# Side-chain swaps in a minibinder for peptide-methionine (R)-S-oxide reductase

A tryptophan, its broad indole ring carried on a loop, was the landmark of the site chosen on peptide-methionine (R)-S-oxide reductase. Phenylalanines, cysteines and charged residues lay around it, and an 89-residue helical minibinder was modelled against this surface. All structures and effects on binding described here came from computation, and none from the laboratory.

Target sequence, possibly a single domain of the enzyme: MSPSLDSSPSSLPAVFPGARPEEEWRALLNEEQYRILRQKGTEKPFANRYDKHYSTHGTYNCAACDKPLYRADQKFKSSCGWPAYYDSIQGAVTRLRDPRFPDSPASEIVCANCGGHLGHVFAGEGFPTPTNQRHCVNSVSIRFEDGGLERD

Starting binder: GLKAFISQYDSDGEAAYELAKYLVDYPDNEEKVKEIISELGLSYSDALDLIFENRNENIFVQPLHGYEGMSAKKAKRAFKKFKKLYDRR

Here is the predicted structure of the unmutated complex.
Amino acid sequence: MSPSLDSSPSSLPAVFPGARPEEEWRALLNEEQYRILRQKGTEKPFANRYDKHYSTHGTYNCAACDKPLYRADQKFKSSCGWPAYYDSIQGAVTRLRDPRFPDSPASEIVCANCGGHLGHVFAGEGFPTPTNQRHCVNSVSIRFEDGGLERD
Amino acid sequence: GLKAFISQYDSDGEAAYELAKYLVDYPDNEEKVKEIISELGLSYSDALDLIFENRNENIFVQPLHGYEGMSAKKAKRAFKKFKKLYDRR
Repeated sequence: MSPSLDSSPSSLPAVFPGARPEEEWRALLNEEQYRILRQKGTEKPFANRYDKHYSTHGTYNCAACDKPLYRADQKFKSSCGWPAYYDSIQGAVTRLRDPRFPDSPASEIVCANCGGHLGHVFAGEGFPTPTNQRHCVNSVSIRFEDGGLERD
Repeated sequence: GLKAFISQYDSDGEAAYELAKYLVDYPDNEEKVKEIISELGLSYSDALDLIFENRNENIFVQPLHGYEGMSAKKAKRAFKKFKKLYDRR
């Protein structure tokens, strides 16, 4: 089956297979992770863990539920101050309309498994990438997994 | 100069963001903008080049609005006013 990723934000209620009660998230996440992943906060630009982090292999996984979200080869330099990806792993993120930013062309992006807030995706900015999209992601929302020796 | 200013930060992008924060409250006051740029040790041309090189409106606005809490309208207005200064130099 050809992947059919809907790049448009959904106006329907999202269904998250890994949903948990918020009190469980508070127990699993540190305060900054909870503020960003669950309360849709934004971390400080430029001085965050993955802004300048690059790897030839591995994935960036949801920090809350560990779902792989981005491959290392999808990361690119954008000067935006946060880790930027030109696409996600198929099915890994859900795009939502963000009424908090009505003047922004960006959609909110969340983990498709747990609904954790990742950041926003912009389109049409002219970056020399395969998609001309920029998933601008809080470092606190993700954790790098190097894939280990399985990658041979 | 420009190299000295940039060296205070980990990247040109960070330097541009920090410079924008010094200027953002004065979009209608070109004299004040020039004064601030001079006090930071930059030529006017270098400062505007730094702000606009490889940066679009979204990248200018996003950290000011998303992190610093500035209204998107204010940040967009500042971008447009500085773009006029950049285009005139």

Helix 5 of the binder supplied most of the initial interface, meeting the target's Trp82 and its neighbours, while helix 2 lay against the target's Pro45 and Phe46. Each mutant was made from, and compared with, the best design so far, called the baseline. Every swap was in the binder.

## Pro63Gln

Pro63Gln likely favored complex formation. The helix 5 proline had rested against the target's Pro45 and Trp82. Glutamine gave up Pro45 but kept Trp82 and formed a hydrogen bond to the backbone of the target's Cys80. Proline has no hydrogen to donate, so the new amide probably supplied a useful polar anchor. Although binder Ile59 lost its contact with the target's Phe127, this mutant became the baseline.

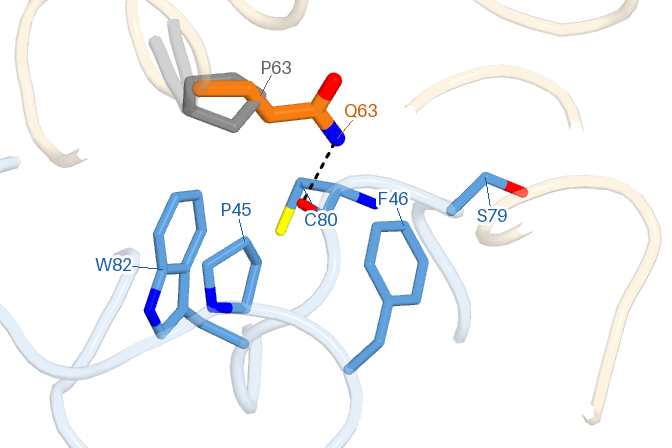
Pro63Gln near the target's Pro45, Cys80 and Trp82, with the old side chain gray, the new one orange and target residues blue. Each close-up shows one of several predicted models, with close polar atoms joined by dashes; only those that persist from model to model count as bonds in the text.

## Arg55Ala + Ala72Val

The Arg55Ala + Ala72Val mutant showed better predicted binding. Arg55, in a binder loop, had only grazed the target's Phe46 and Ser79, and alanine made no lasting contact. In helix 6, valine reached the target's Phe101, which Ala72 had not steadily touched. Either the added nonpolar contact or the removal of a long, little-used side chain could have helped. Both swaps were carried forward.

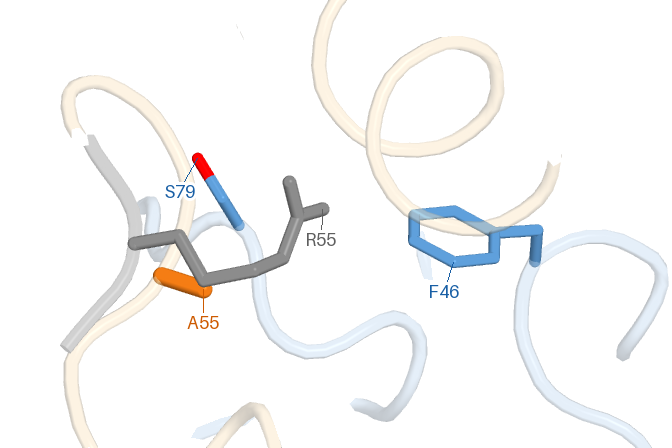
Arg55Ala beside the target's Phe46 and Ser79.

## Val72Ile

Predicted affinity after Val72Ile stood about level with that of the baseline. Both side chains lay against the target's Phe101, and isoleucine's extra carbon found no new partner. Valine was retained.

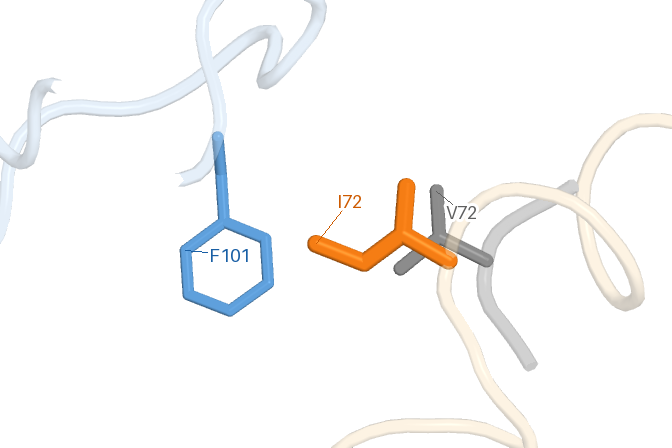
Val72Ile beside the target's Phe101.

## Asn58Gly

For Asn58Gly, the computed verdict was an impaired binder. The helix 5 asparagine had contacted the target's Phe122 and Glu125, hydrogen-bonding to the latter. Glycine merely brushed these residues and Arg134. The lost side chain probably explained the decline, though glycine also tends to loosen helices. Asn58 stayed.

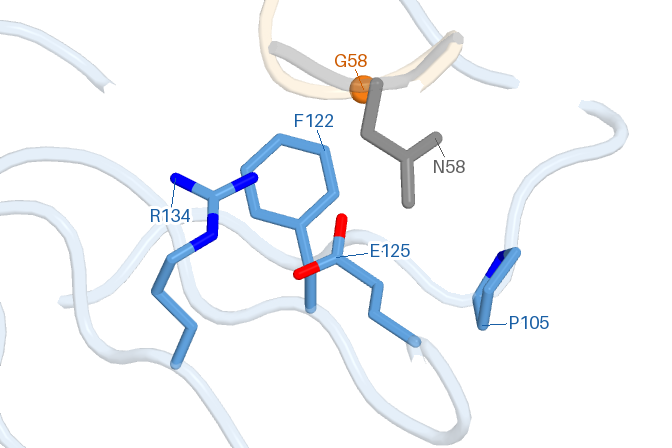
Asn58Gly near the target's Phe122, Glu125 and Arg134.

## Gln63Phe + Val72Ile

Gln63Phe + Val72Ile likely disfavored complex formation. Phenylalanine leaned on the target's Phe46 and Cys80 but lost the backbone hydrogen bond and the Trp82 contact, and binder Gln62 no longer met the target's Cys136. Ile72 still touched Phe101. Because Val72Ile alone had changed little, the aromatic ring was the probable cause. Neither swap was kept.

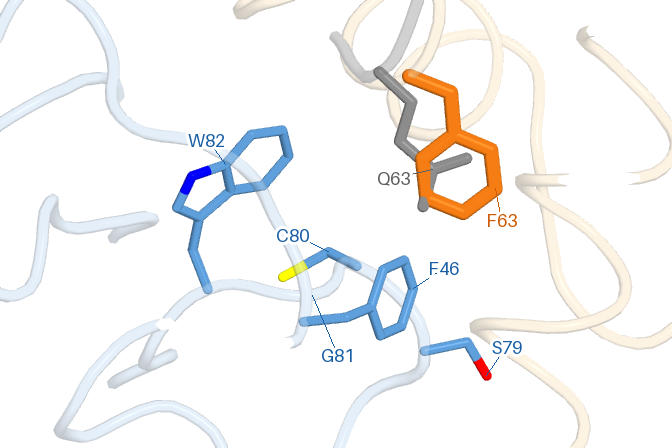
Gln63Phe among the target's Phe46, Cys80 and Trp82.

## Gln63Glu

The Gln63Glu mutant showed far poorer predicted binding and was discarded. It could not be placed reliably on the target, so its contacts were unknown. Glutamate has nearly the shape of glutamine, but its carboxylate is charged and cannot donate a hydrogen bond. If Gln63 had been donating to the backbone carbonyl of the target's Cys80, the swap would have set a negative charge against another acceptor.

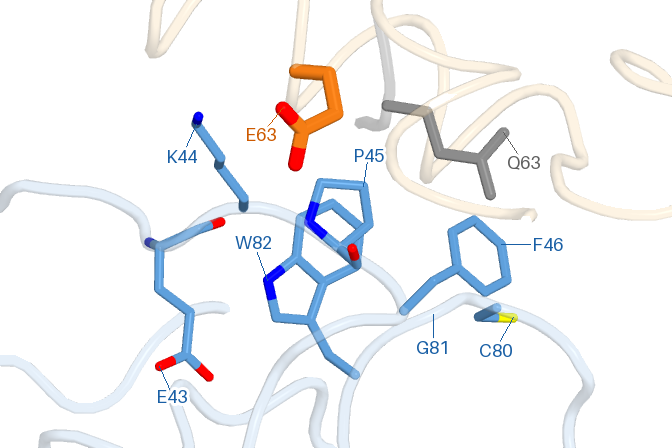
Position 63, the site of Gln63Glu, with the target's Pro45, Cys80 and Trp82.

## Glu14Met + Gln62Val

Predicted affinity after Glu14Met + Gln62Val stood below that of the baseline. In helix 2, methionine lay on the target's Phe46 as glutamate had. In helix 5, Gln62 had touched the target's Trp82, Phe122 and Cys136 and hydrogen-bonded to Arg134. Valine kept the aromatic partners and added Phe101, but lost Cys136 and Arg134. A salt bridge also appeared between binder Asp10 and target Lys52. The losses at 62 offered a plausible explanation, although neither swap was isolated. Both were dropped.

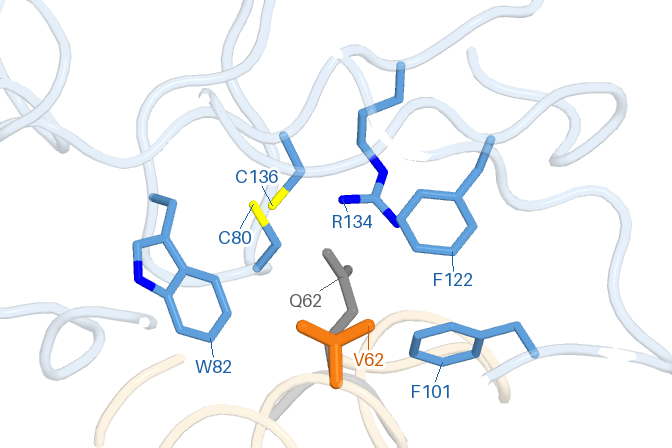
Gln62Val among the target's Trp82, Phe101, Phe122, Arg134 and Cys136.

## Ile59Thr + Gln62Met

For Ile59Thr + Gln62Met, the computed verdict was a roughly equivalent binder. Methionine touched the target's Trp82, Phe101 and Phe122, giving up Cys136 and the hydrogen bond to Arg134. Ile59, on the same helix, had lain against the target's Cys80 and Arg134; threonine kept Cys80 and hydrogen-bonded to the arginine. The arginine's polar partner had thus moved from 62 to 59, which may have offset the loss. The baseline was unchanged.

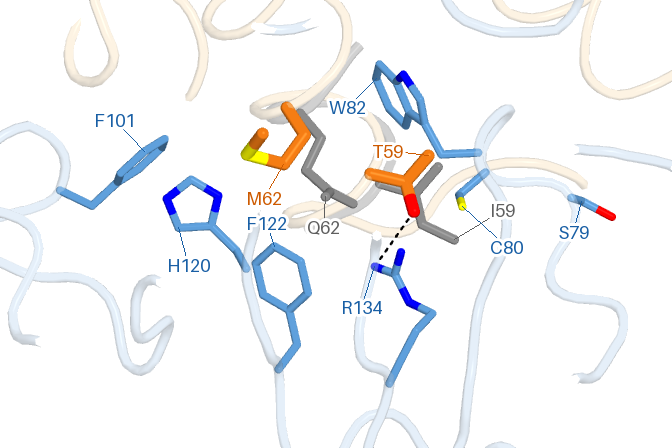
Ile59Thr + Gln62Met near the target's Cys80, Trp82, Phe122 and Arg134.

## Glu14Val

Glu14Val likely disfavored complex formation and was not kept. Both residues touched the target's Phe46, so the contacts did not explain the result. Valine branches at its beta carbon and is a poorer helix former than glutamate, which may have mattered in helix 2.

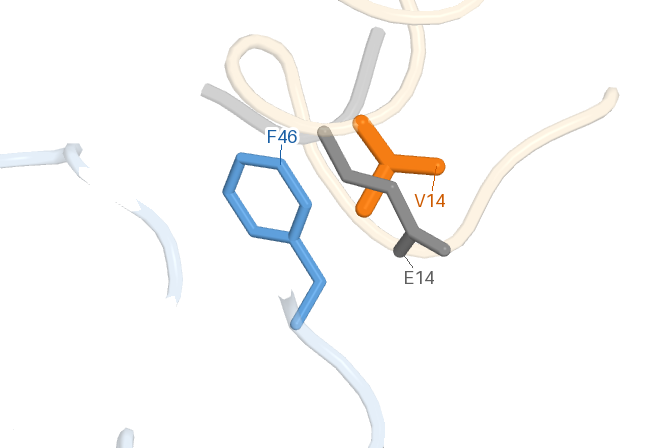
Glu14Val beside the target's Phe46.

## Gln62Ile

The Gln62Ile mutant showed poorer predicted binding. Isoleucine kept the target's Trp82 and gained Phe101, but lost Phe122, Cys136 and the hydrogen bond to Arg134. Binder Tyr67 also lost touch with the target's Glu43. Like valine, this branched, nonpolar residue seemed unable both to span the aromatic pocket and to satisfy the arginine. Gln62 stayed.

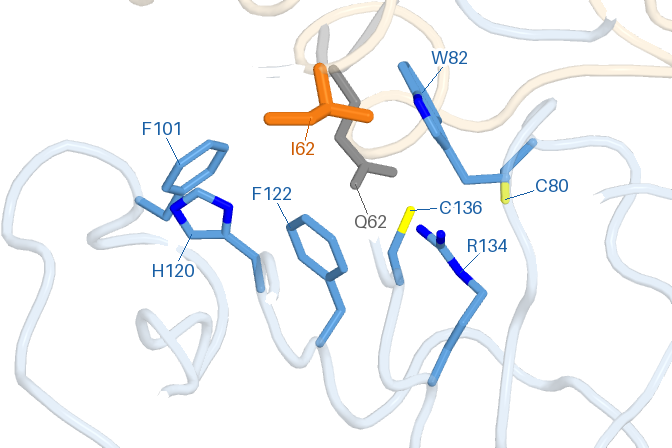
Gln62Ile among the target's Trp82, Phe101, Phe122, Arg134 and Cys136.

## Glu14Val + Gln63Phe

Predicted affinity after Glu14Val + Gln63Phe stood far below that of the baseline. No dependable arrangement of the complex emerged, so neither new side chain could be assigned contacts. Each swap had already appeared in a weaker mutant, and disturbing the binder at both the target's Phe46 and its Cys80 and Trp82 may have compounded the damage. The pair was discarded.

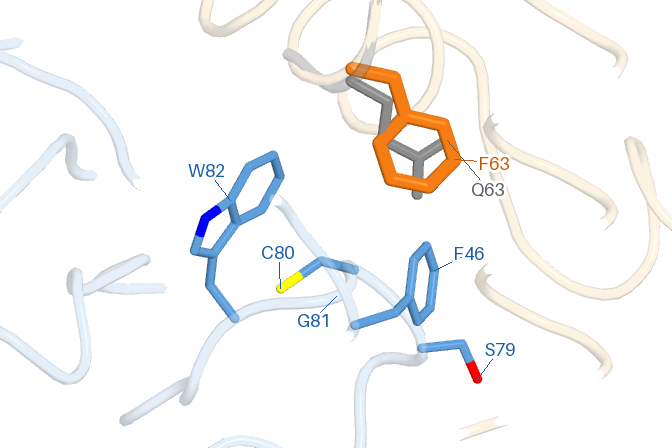
Position 63, the site of Gln63Phe, with the target's Phe46, Cys80 and Trp82.

## Gln62Glu + Gly66Leu

For Gln62Glu + Gly66Leu, the computed verdict was an improved binder. Glutamate preserved the contacts with the target's Trp82, Phe122 and Cys136 and turned the hydrogen bond to Arg134 into a salt bridge. One helical turn away, Gly66 had scarcely reached the target's Thr42, whereas leucine settled against Thr42, Phe101 and His120. Charge pairing and space filling were both plausible gains, and their shares could not be separated. Both swaps entered the baseline.

The same amide-to-acid change had fared very differently at 63. The probable distinction was the partner: a positive side chain here, a neutral backbone there.

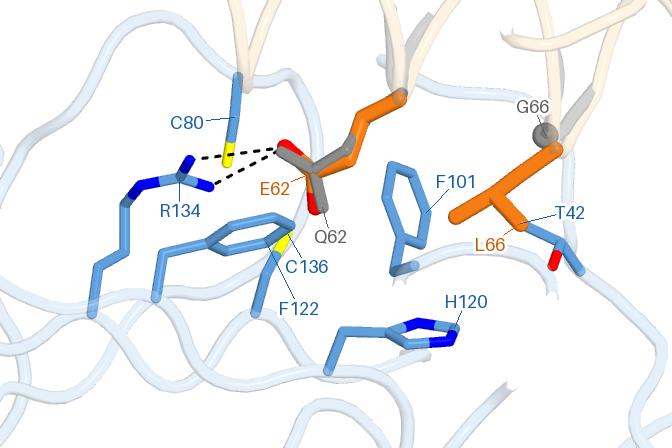
Gln62Glu + Gly66Leu near the target's Thr42, Phe101, His120, Phe122 and Arg134.

## Glu14Gln

Glu14Gln likely left complex formation about unaffected. Glutamine lay on the target's Phe46 just as glutamate had, suggesting that the charge mattered little when size and polarity were preserved. Glu14 was retained.

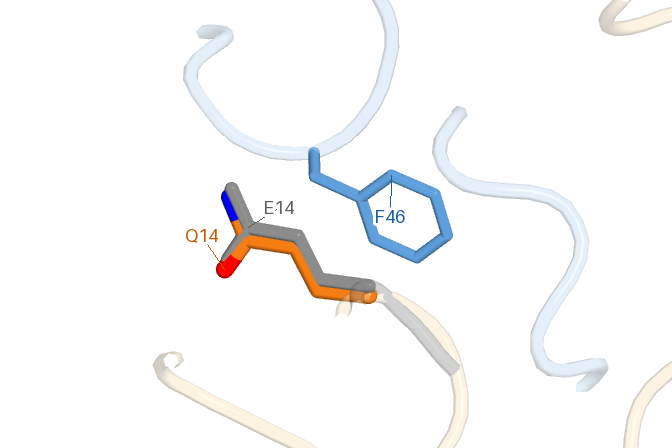
Glu14Gln beside the target's Phe46.

## Asn54Leu + Gln63Leu

The Asn54Leu + Gln63Leu mutant showed poorer predicted binding. Asn54, in helix 4, had hydrogen-bonded to the target's Ser79, which leucine only skimmed. Leu63 touched the target's Pro45, Phe46 and Trp82 but could not bond to the Cys80 backbone. The added nonpolar contact apparently failed to repay the lost hydrogen bonds, though either swap could have been responsible. Neither was kept.

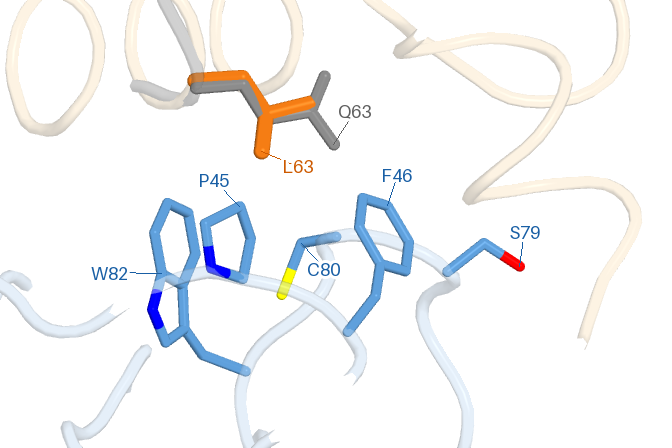
Gln63Leu among the target's Pro45, Phe46, Cys80 and Trp82.

## Val61Leu

Predicted affinity after Val61Leu stood above that of the baseline. Valine, in helix 5, had hardly reached the target's Phe101, while the longer leucine lay against the ring. Binder Tyr67 also gained the target's Thr42, and binder Asn58 lost its packing against Glu125 but kept the hydrogen bond. Greater reach probably helped, as may leucine's preference for helices. The swap was kept.

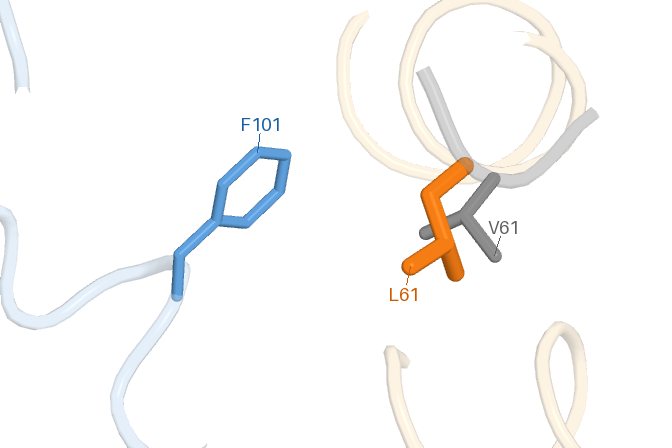
Val61Leu beside the target's Phe101.

## What the target favored

The best design overall carried Arg55Ala + Val61Leu + Gln62Glu + Pro63Gln + Gly66Leu + Ala72Val. It was predicted to bind far better than the starting binder, with a confidently modelled interface.

Final binder: GLKAFISQYDSDGEAAYELAKYLVDYPDNEEKVKEIISELGLSYSDALDLIFENANENIFLEQLHLYEGMSVKKAKRAFKKFKKLYDRR

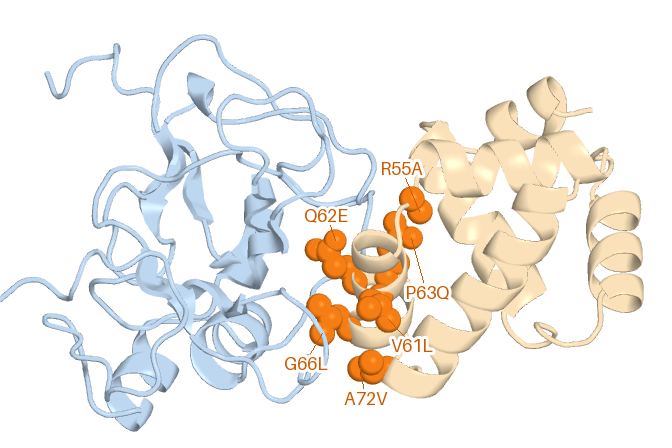
The final complex, with the target pale blue, the binder pale orange and side chains that differ from the start as orange spheres.

The predictions favored an interface centered on binder helix 5, with polar tips matched to their partners. Position 63 was best served by a neutral amide that could lie on the target's Trp82 and bond to the Cys80 backbone. Position 62 suited a long, unbranched side chain crossing the target's Trp82 and Phe122, with glutamate pairing with Arg134 in the best design. Binder Asn58 and Asn54 supplied hydrogen bonds to the target's Glu125 and Ser79.

Nonpolar bulk was favored around the target's Phe101, through leucine at binder position 61 and probably at 66. Val72 was less certain, as it was not among the final design's steady contacts. On the other flank, binder Tyr17 and Tyr67 covered the target's loop from Thr42 to Phe46, and position 14 accepted glutamate or glutamine.

The predictions argued against glycine at 58, beta-branched residues at 14 and 62, large nonpolar residues at 63 and, most strongly among single swaps, a negative charge at 63.